A nanobody against an actinomycete ParB/Sulfiredoxin domain protein

A tryptophan, set beside a tyrosine in a helical stretch, is the most distinctive residue at this site on the target, a ParB/Sulfiredoxin domain-containing protein from Actinomycetes. The binder is a 115-residue nanobody, numbered sequentially rather than by an antibody scheme. All structures and binding outcomes here come from a model's prediction of each variant's interface, not from measurement.

Target sequence: MLTVVQVLGMSSEDEMVSCFLSGELSSQRFGQNLRSHLAAAGQAEQLLTHPDLSDAGANFARRALLAATRGYGENRDLFENFPPEVTWTRALLSADEAASVRYLEYSYWVELSGGSRRPTDAAARIKAGLRAFDVSNEPFVDAAQALIRGERFPPLILVGEKQDNLVCLEGHLRLTAYAIVGFPTDIECLIGTAPTMGRWAQ

Starting nanobody: QVQLQESGGGLVQPGGSLRLSCAASGSTFGALDLGWYRQPPGKQREWVATINYRGNTKYADSVKGRFAISRDNAKNTVYLQMNDLKPEDTAVYYCNAKLMFSSSWGQGTQVTVSS

Predicted complex (target, then binder):
Amino acid sequence: MLTVVQVLGMSSEDEMVSCFLSGELSSQRFGQNLRSHLAAAGQAEQLLTHPDLSDAGANFARRALLAATRGYGENRDLFENFPPEVTWTRALLSADEAASVRYLEYSYWVELSGGSRRPTDAAARIKAGLRAFDVSNEPFVDAAQALIRGERFPPLILVGEKQDNLVCLEGHLRLTAYAIVGFPTDIECLIGTAPTMGRWAQ
Amino acid sequence: QVQLQESGGGLVQPGGSLRLSCAASGSTFGALDLGWYRQPPGKQREWVATINYRGNTKYADSVKGRFAISRDNAKNTVYLQMNDLKPEDTAVYYCNAKLMFSSSWGQGTQVTVSS
Repeated sequence: MLTVVQVLGMSSEDEMVSCFLSGELSSQRFGQNLRSHLAAAGQAEQLLTHPDLSDAGANFARRALLAATRGYGENRDLFENFPPEVTWTRALLSADEAASVRYLEYSYWVELSGGSRRPTDAAARIKAGLRAFDVSNEPFVDAAQALIRGERFPPLILVGEKQDNLVCLEGHLRLTAYAIVGFPTDIECLIGTAPTMGRWAQ
Repeated sequence: QVQLQESGGGLVQPGGSLRLSCAASGSTFGALDLGWYRQPPGKQREWVATINYRGNTKYADSVKGRFAISRDNAKNTVYLQMNDLKPEDTAVYYCNAKLMFSSSWGQGTQVTVSS
């Protein structure tokens, strides 16, 4: 199937890093650790909640924070073998395009989806009451309810060698919530492409 | 939170064998993707082998056929059997565990391959 995303314009590494950290700041799982790193660095949360991408010092501070917490730019943890030069674009996904995005290849996401790494399969298993490794599905249900109430989520962050066969870098909760409600149209994302992205985004 | 402790490192002659162990504490061991990494002197940490929660293994080309990763879920332990060791295998070896969204590292065990 030919997948054609609607490109909205160029984005940047600085925008991606800012979106990544903003998404993690609101996470119950990651937010506390991120706040601890902010405090240790003497940085206010406004660095992440009200980012100024024209401020080179703030951009550097955000990059350093992602390096410290997830290994960005240091070839470790989440970002092990992540390509050093990535082209970032802003885009909108159709429902079909969003449904074709794959989770990253971690055991939880593989198990949640029954092996496929597809959000549609994860959503079906969640609706059937199945829990990967006995982990509660309530965060997905809560996020799905927020969507039903009309809340809008930040952009997904997706990667690939090209703008097809995309793998989620950040936003797995949001992607799953979209699948639960039946994928709205025009889902916002940042897409990172690099010729060597397949080493990371298998 | 998963805590990891490596053991089994030491000095070995070229062509020799060692078995590394990594004990994990935590009730979620069966959910972990486990791996071994190494940091040679003066170089960056590099991936060696991975075993996922279902037992499927992957290896770096440099160790394929010589190293074997395995897991014992009853003992909460992952192993690295290293055979036909070479001087270039000299490194600090680290255990790694990935759980859902994050990873944990052990403190490392030194392997030295020297005459």

Each round changes the reference, meaning the best design so far, and is compared with it. The first reference is the starting nanobody, which the model cannot place on the target with confidence.

1. Should Lys58Glu be adopted, the target is predicted to be held more weakly. The change reverses a charge in the binder's CDR2, but neither version docks convincingly, so there are no reliable contacts to explain the loss. Lys58 stays.

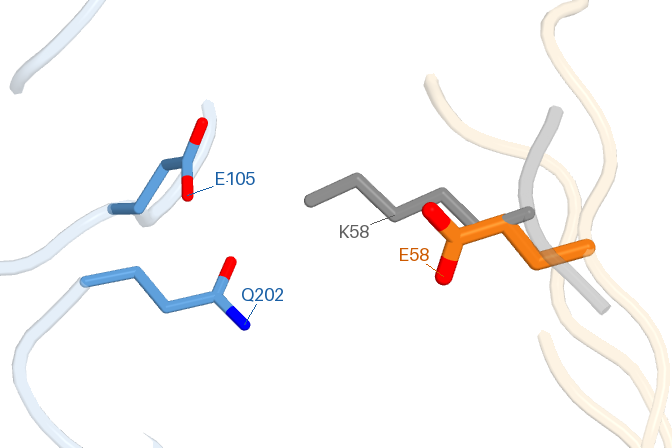
Lys58Glu near target Glu105 and Gln202, with the old side chain gray, the new one orange and target residues blue, as in all the close-ups. The close-ups each come from a single predicted structure, whose polar contacts are dashed; the text goes by what most predictions agree on, which may be fewer bonds.

2. With Asp33Asn, the binder is expected to hold the target less firmly. This CDR1 change keeps the side chain's size and removes its charge. The placement is uncertain before and after, so I cannot tie the result to a particular interaction. Asp33 stays.

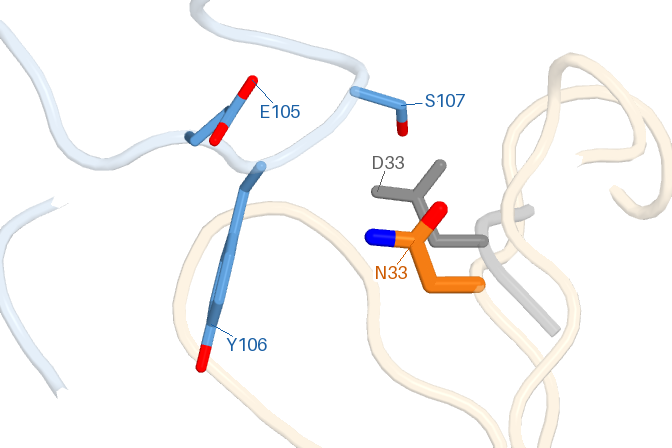
Asp33Asn with target Glu105, Tyr106 and Ser107.

3. Leu99Tyr: predicted binding improves greatly over the reference. A credible complex now appears. The backbone of this CDR3 residue hydrogen-bonds to target Ser107 and to the backbone of target Tyr108, while the residue also rests against target Phe133. Since both bonds use the binder's main chain, the tyrosine may help by settling the loop against the helix. This becomes the reference.

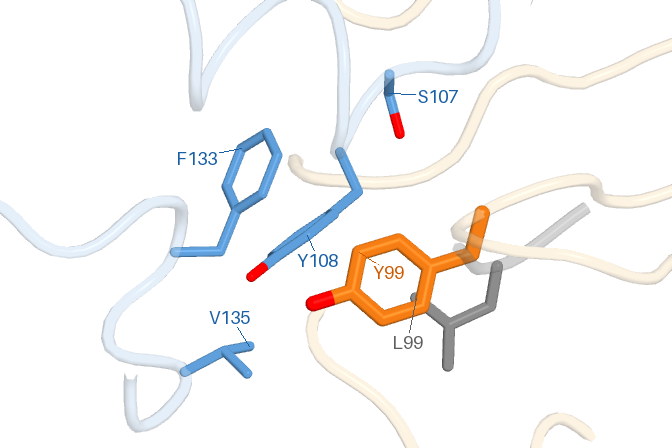
Leu99Tyr with target Ser107, Tyr108, Phe133 and Val135.

4. The binder bearing Ser103Arg is predicted to engage the target about as tightly as the reference does. In CDR3, the serine hydrogen-bonds to target Asp77. The arginine gives up that bond, lies against target Asp77 and Glu80, and forms a salt bridge with the latter. The exchange appears to be even, and Ser103 stays.

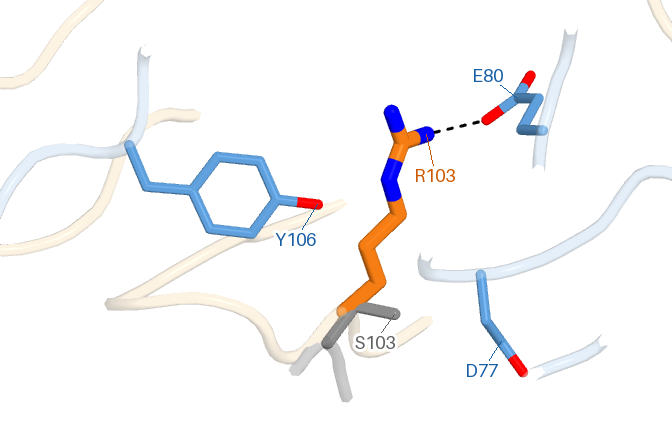
Ser103Arg with target Asp77, Glu80 and Tyr106.

5. The change is Asp33Met, and the predicted hold on the target is far looser. In the reference, binder Asp33 sits against target Ser107 and hydrogen-bonds to its backbone. Methionine is a poor substitute for a carboxylate in that role, and the model no longer finds a dependable placement for the binder. Asp33 is retained.

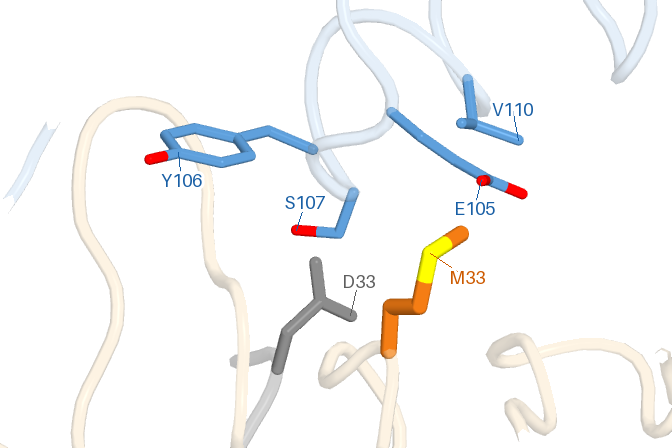
Asp33Met with target Glu105, Tyr106, Ser107 and Val110.

6. Predicted binding under Tyr53Ser+Ser102Asp is greatly improved. In CDR2, Tyr53 lies across target Ser107, Val110, Glu111 and Phe133 and hydrogen-bonds to Glu111. The serine keeps the Phe133 contact and bonds to Ser107 through both backbone and side chain. In CDR3, Ser102 only grazes target Tyr106, whereas the aspartate forms a salt bridge with target Arg29 and leans on Phe30.

Elsewhere, binder Asp33 gains a bond to the Ser107 side chain, binder Ala31 and Tyr99 lose their backbone bonds to Ser107, and Tyr99 leaves Phe133. The interface has rearranged, and the gain cannot be assigned to either change alone. Both enter the reference.

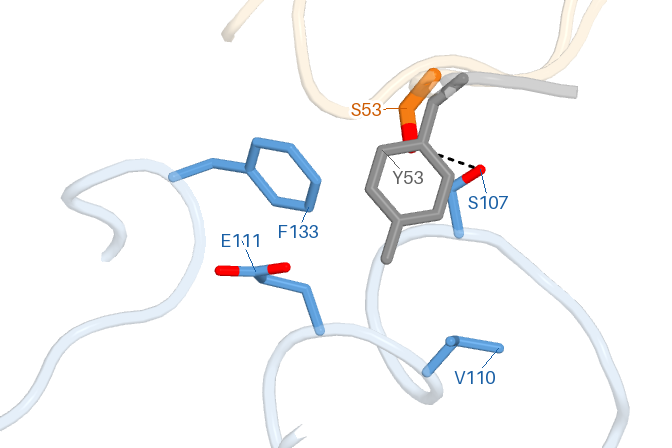
Tyr53Ser with target Ser107, Val110, Glu111 and Phe133.

7. Should Asn52Asp be adopted, the target is expected to be held about equally tightly. Either residue at this CDR2 position just brushes target Ser107, so the added charge seems to have little to act on. Asn52 stays.

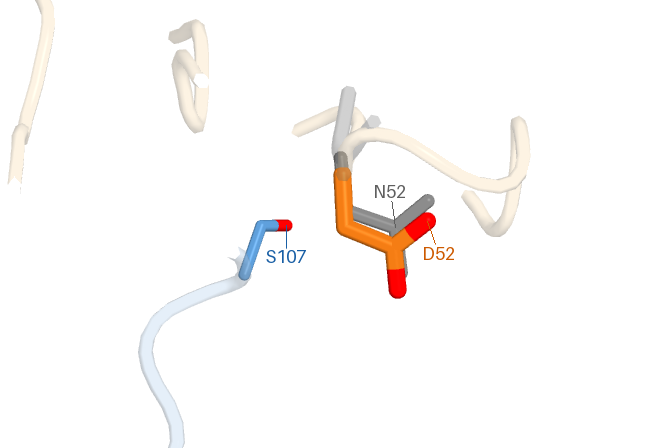
Asn52Asp with target Ser107.

8. With Met100Tyr, the modelled binder holds the target far less firmly. Met100, in CDR3, lies against target Tyr108, and its backbone hydrogen-bonds to target Trp109. The tyrosine preserves both interactions and also packs against Trp109 and Arg29, so the contacts do not explain the loss. Perhaps a rigid ring fits among these large side chains less easily than flexible methionine. Met100 stays.

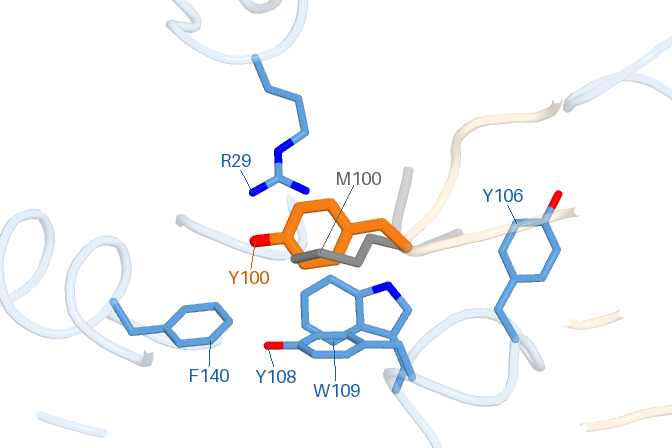
Met100Tyr with target Arg29, Tyr106, Tyr108, Trp109 and Phe140.

9. Ser103Ala: predicted binding holds roughly steady against the reference. Alanine still touches target Asp77 but lacks the hydroxyl that bonds to it. Taken with the arginine result, this suggests that the bond contributes little and the position is tolerant. The reference is unchanged.

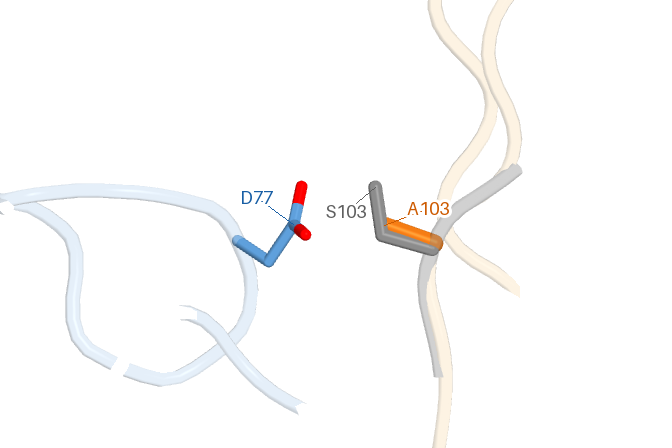
Ser103Ala with target Asp77.

10. The binder bearing Ser53Arg is predicted to engage the target far less tightly than the reference does. Arginine reaches target Glu111 for a salt bridge and still touches Ser107, but both hydrogen bonds to Ser107 and the Phe133 contact disappear. The new ion pair seems poor compensation for the serine's close fit. Ser53 stays.

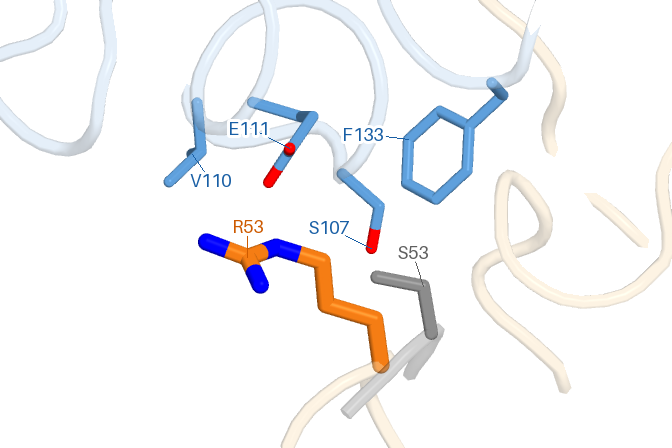
Ser53Arg with target Ser107, Val110, Glu111 and Phe133.

11. The change is Phe101Ser, and the predicted hold on the target is tighter. In CDR3, the phenylalanine packs against target Phe30, Trp109 and His172, with its backbone bonded to target Arg70. Serine gives up that packing, keeps the backbone bond and adds a side-chain bond to Arg70. Binder Asp102 meanwhile loses its salt bridge to Arg29. I infer that a small polar group suits the spot beside Arg70 better than a bulky ring. Ser101 joins the reference.

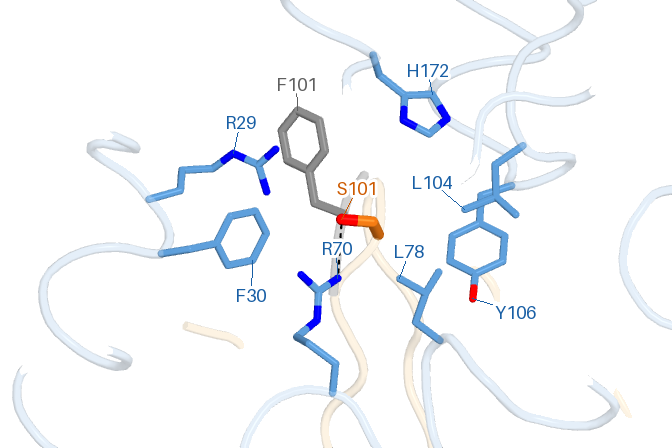
Phe101Ser with target Arg29, Phe30, Arg70 and His172 among its neighbors.

12. Predicted binding under Ser53Arg+Tyr99Ile is severely impaired. This time binder Arg53 keeps the backbone bond to target Ser107, packs against Ser107, Val110 and Phe133, and again pairs with Glu111. As in round 10, the side-chain bond to Ser107 is lost.

At binder position 99, tyrosine only skims target Tyr106 and Val135, and isoleucine only skims Arg29 and Tyr106. The arginine is the likelier cause, since it was costly alone, but the isoleucine's own effect is unknown. Neither change is kept.

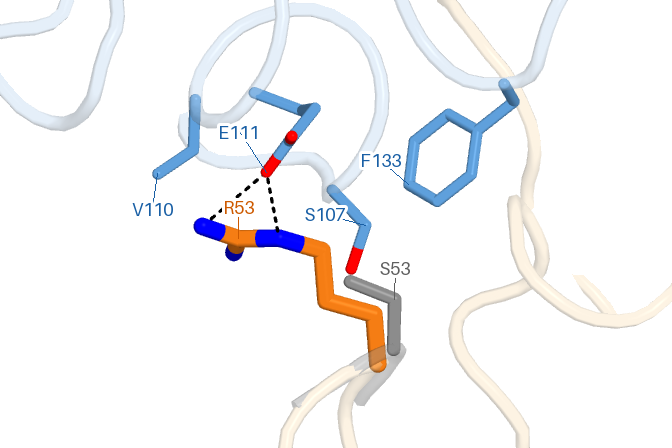
Ser53Arg with target Ser107, Val110, Glu111 and Phe133.

13. Should Ala31Trp be adopted, the model expects the target to be held more weakly. Ala31, in CDR1, rests on target Phe133. Tryptophan extends that contact to Tyr108 and Val135, but binder Met100 loses its packing against target Trp109. The large ring may gain surface at the expense of CDR3's fit. Ala31 stays.

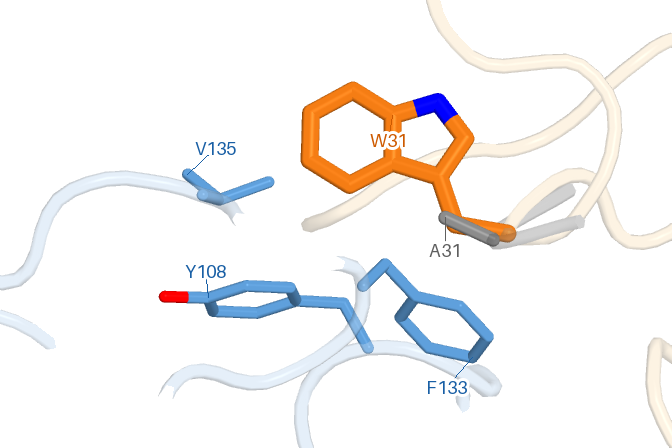
Ala31Trp with target Tyr108, Phe133 and Val135.

14. With Gly30Asp, the binder is predicted to hold the target about as firmly. The CDR1 glycine hardly reaches target Phe133, while aspartate lies against it. A carboxylate has little to gain from a nonpolar ring, which may be why the contact brings no benefit. Gly30 stays.

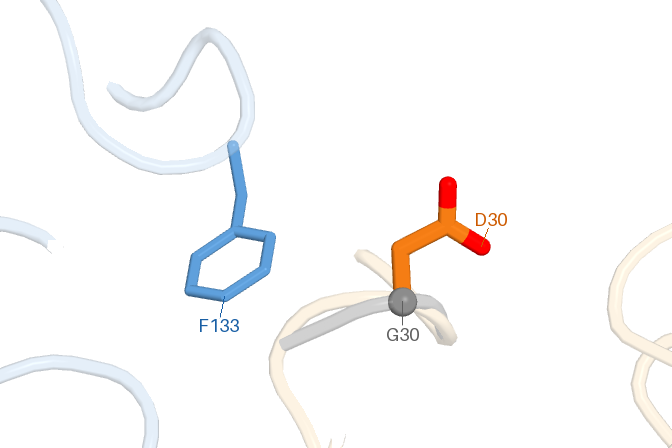
Gly30Asp with target Phe133.

15. Asp102Asn: computed binding stays about level with the reference. Both side chains lean on target Phe30. The salt bridge to Arg29 has been absent since round 11, so the charge appears dispensable in this setting. Asp102 stays.

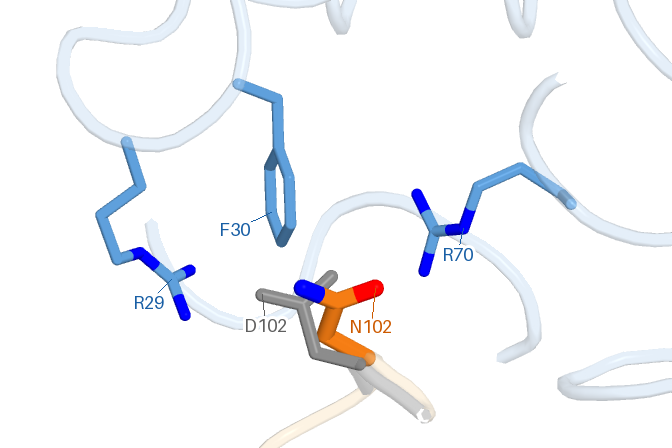
Asp102Asn with target Arg29, Phe30 and Arg70.

16. The binder bearing Asp33Glu is predicted to engage the target far less tightly than the reference does. Glutamate keeps the hydrogen bonds to the backbone and side chain of target Ser107, but loses the aspartate's packing against Tyr106 and Ser107. With the charge unchanged, the extra methylene probably spoils a close fit. Asp33 stays.

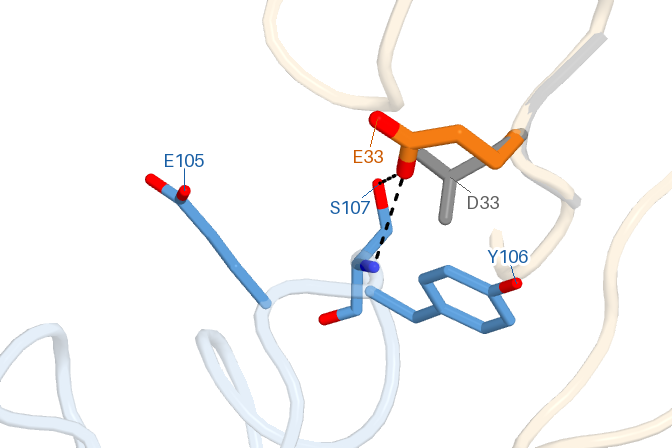
Asp33Glu with target Glu105, Tyr106 and Ser107.

17. The change is Thr28Tyr, and the predicted hold on the target is essentially unchanged. The CDR1 threonine makes glancing contact with target Phe133 and Val135, while tyrosine settles on Val135. Extra packing at this edge seems to matter little, and Thr28 stays.

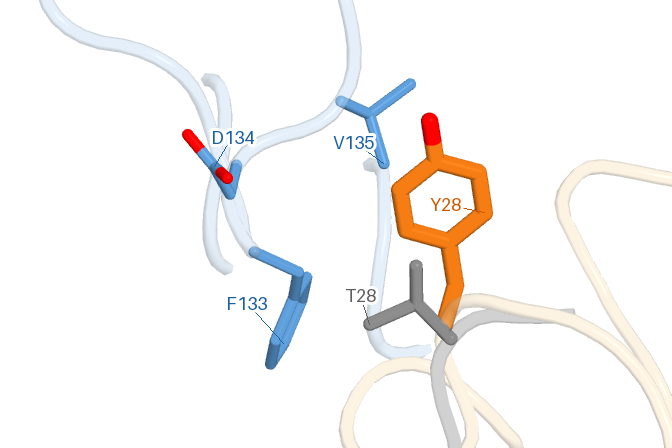
Thr28Tyr with target Phe133, Asp134 and Val135.

The best design is the one from round 11, carrying Tyr53Ser+Leu99Tyr+Phe101Ser+Ser102Asp. It has a confidently modelled interface and is predicted to bind far better than the starting nanobody.

Final nanobody: QVQLQESGGGLVQPGGSLRLSCAASGSTFGALDLGWYRQPPGKQREWVATINSRGNTKYADSVKGRFAISRDNAKNTVYLQMNDLKPEDTAVYYCNAKYMSDSSWGQGTQVTVSS

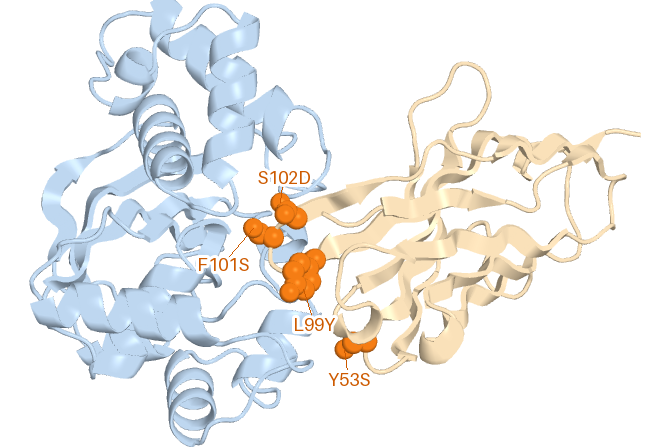
The whole final complex, with the target pale blue, the binder pale orange and the side chains that differ from the start as orange spheres.

The predictions favor short polar side chains around target Ser107. Binder Asp33 and Ser53 each form two hydrogen bonds with it, and asparagine, methionine or glutamate at 33 and arginine at 53 all fare worse. In CDR3, they favor flexible Met100 against target Arg29, Tyr108 and Trp109, and small polar Ser101 bonded to target Arg70. Tyrosine is preferred to leucine at binder position 99, although its final contacts are too light to show why. Small Ala31 suits target Phe133.

The modelled interface also pairs binder Arg54 with target Glu111, binder Lys98 and framework Tyr37 with target Glu80, and framework Trp105 with target Asp77, though no round tests these residues. Binder positions 28, 30, 52, 102 and 103 tolerate the substitutions tried.

What the predictions advise against is extra length at binder positions 33 and 53, and aromatic bulk at 31, 100 and 101. On this target, they favor a close fit at those positions over added surface or a new salt bridge.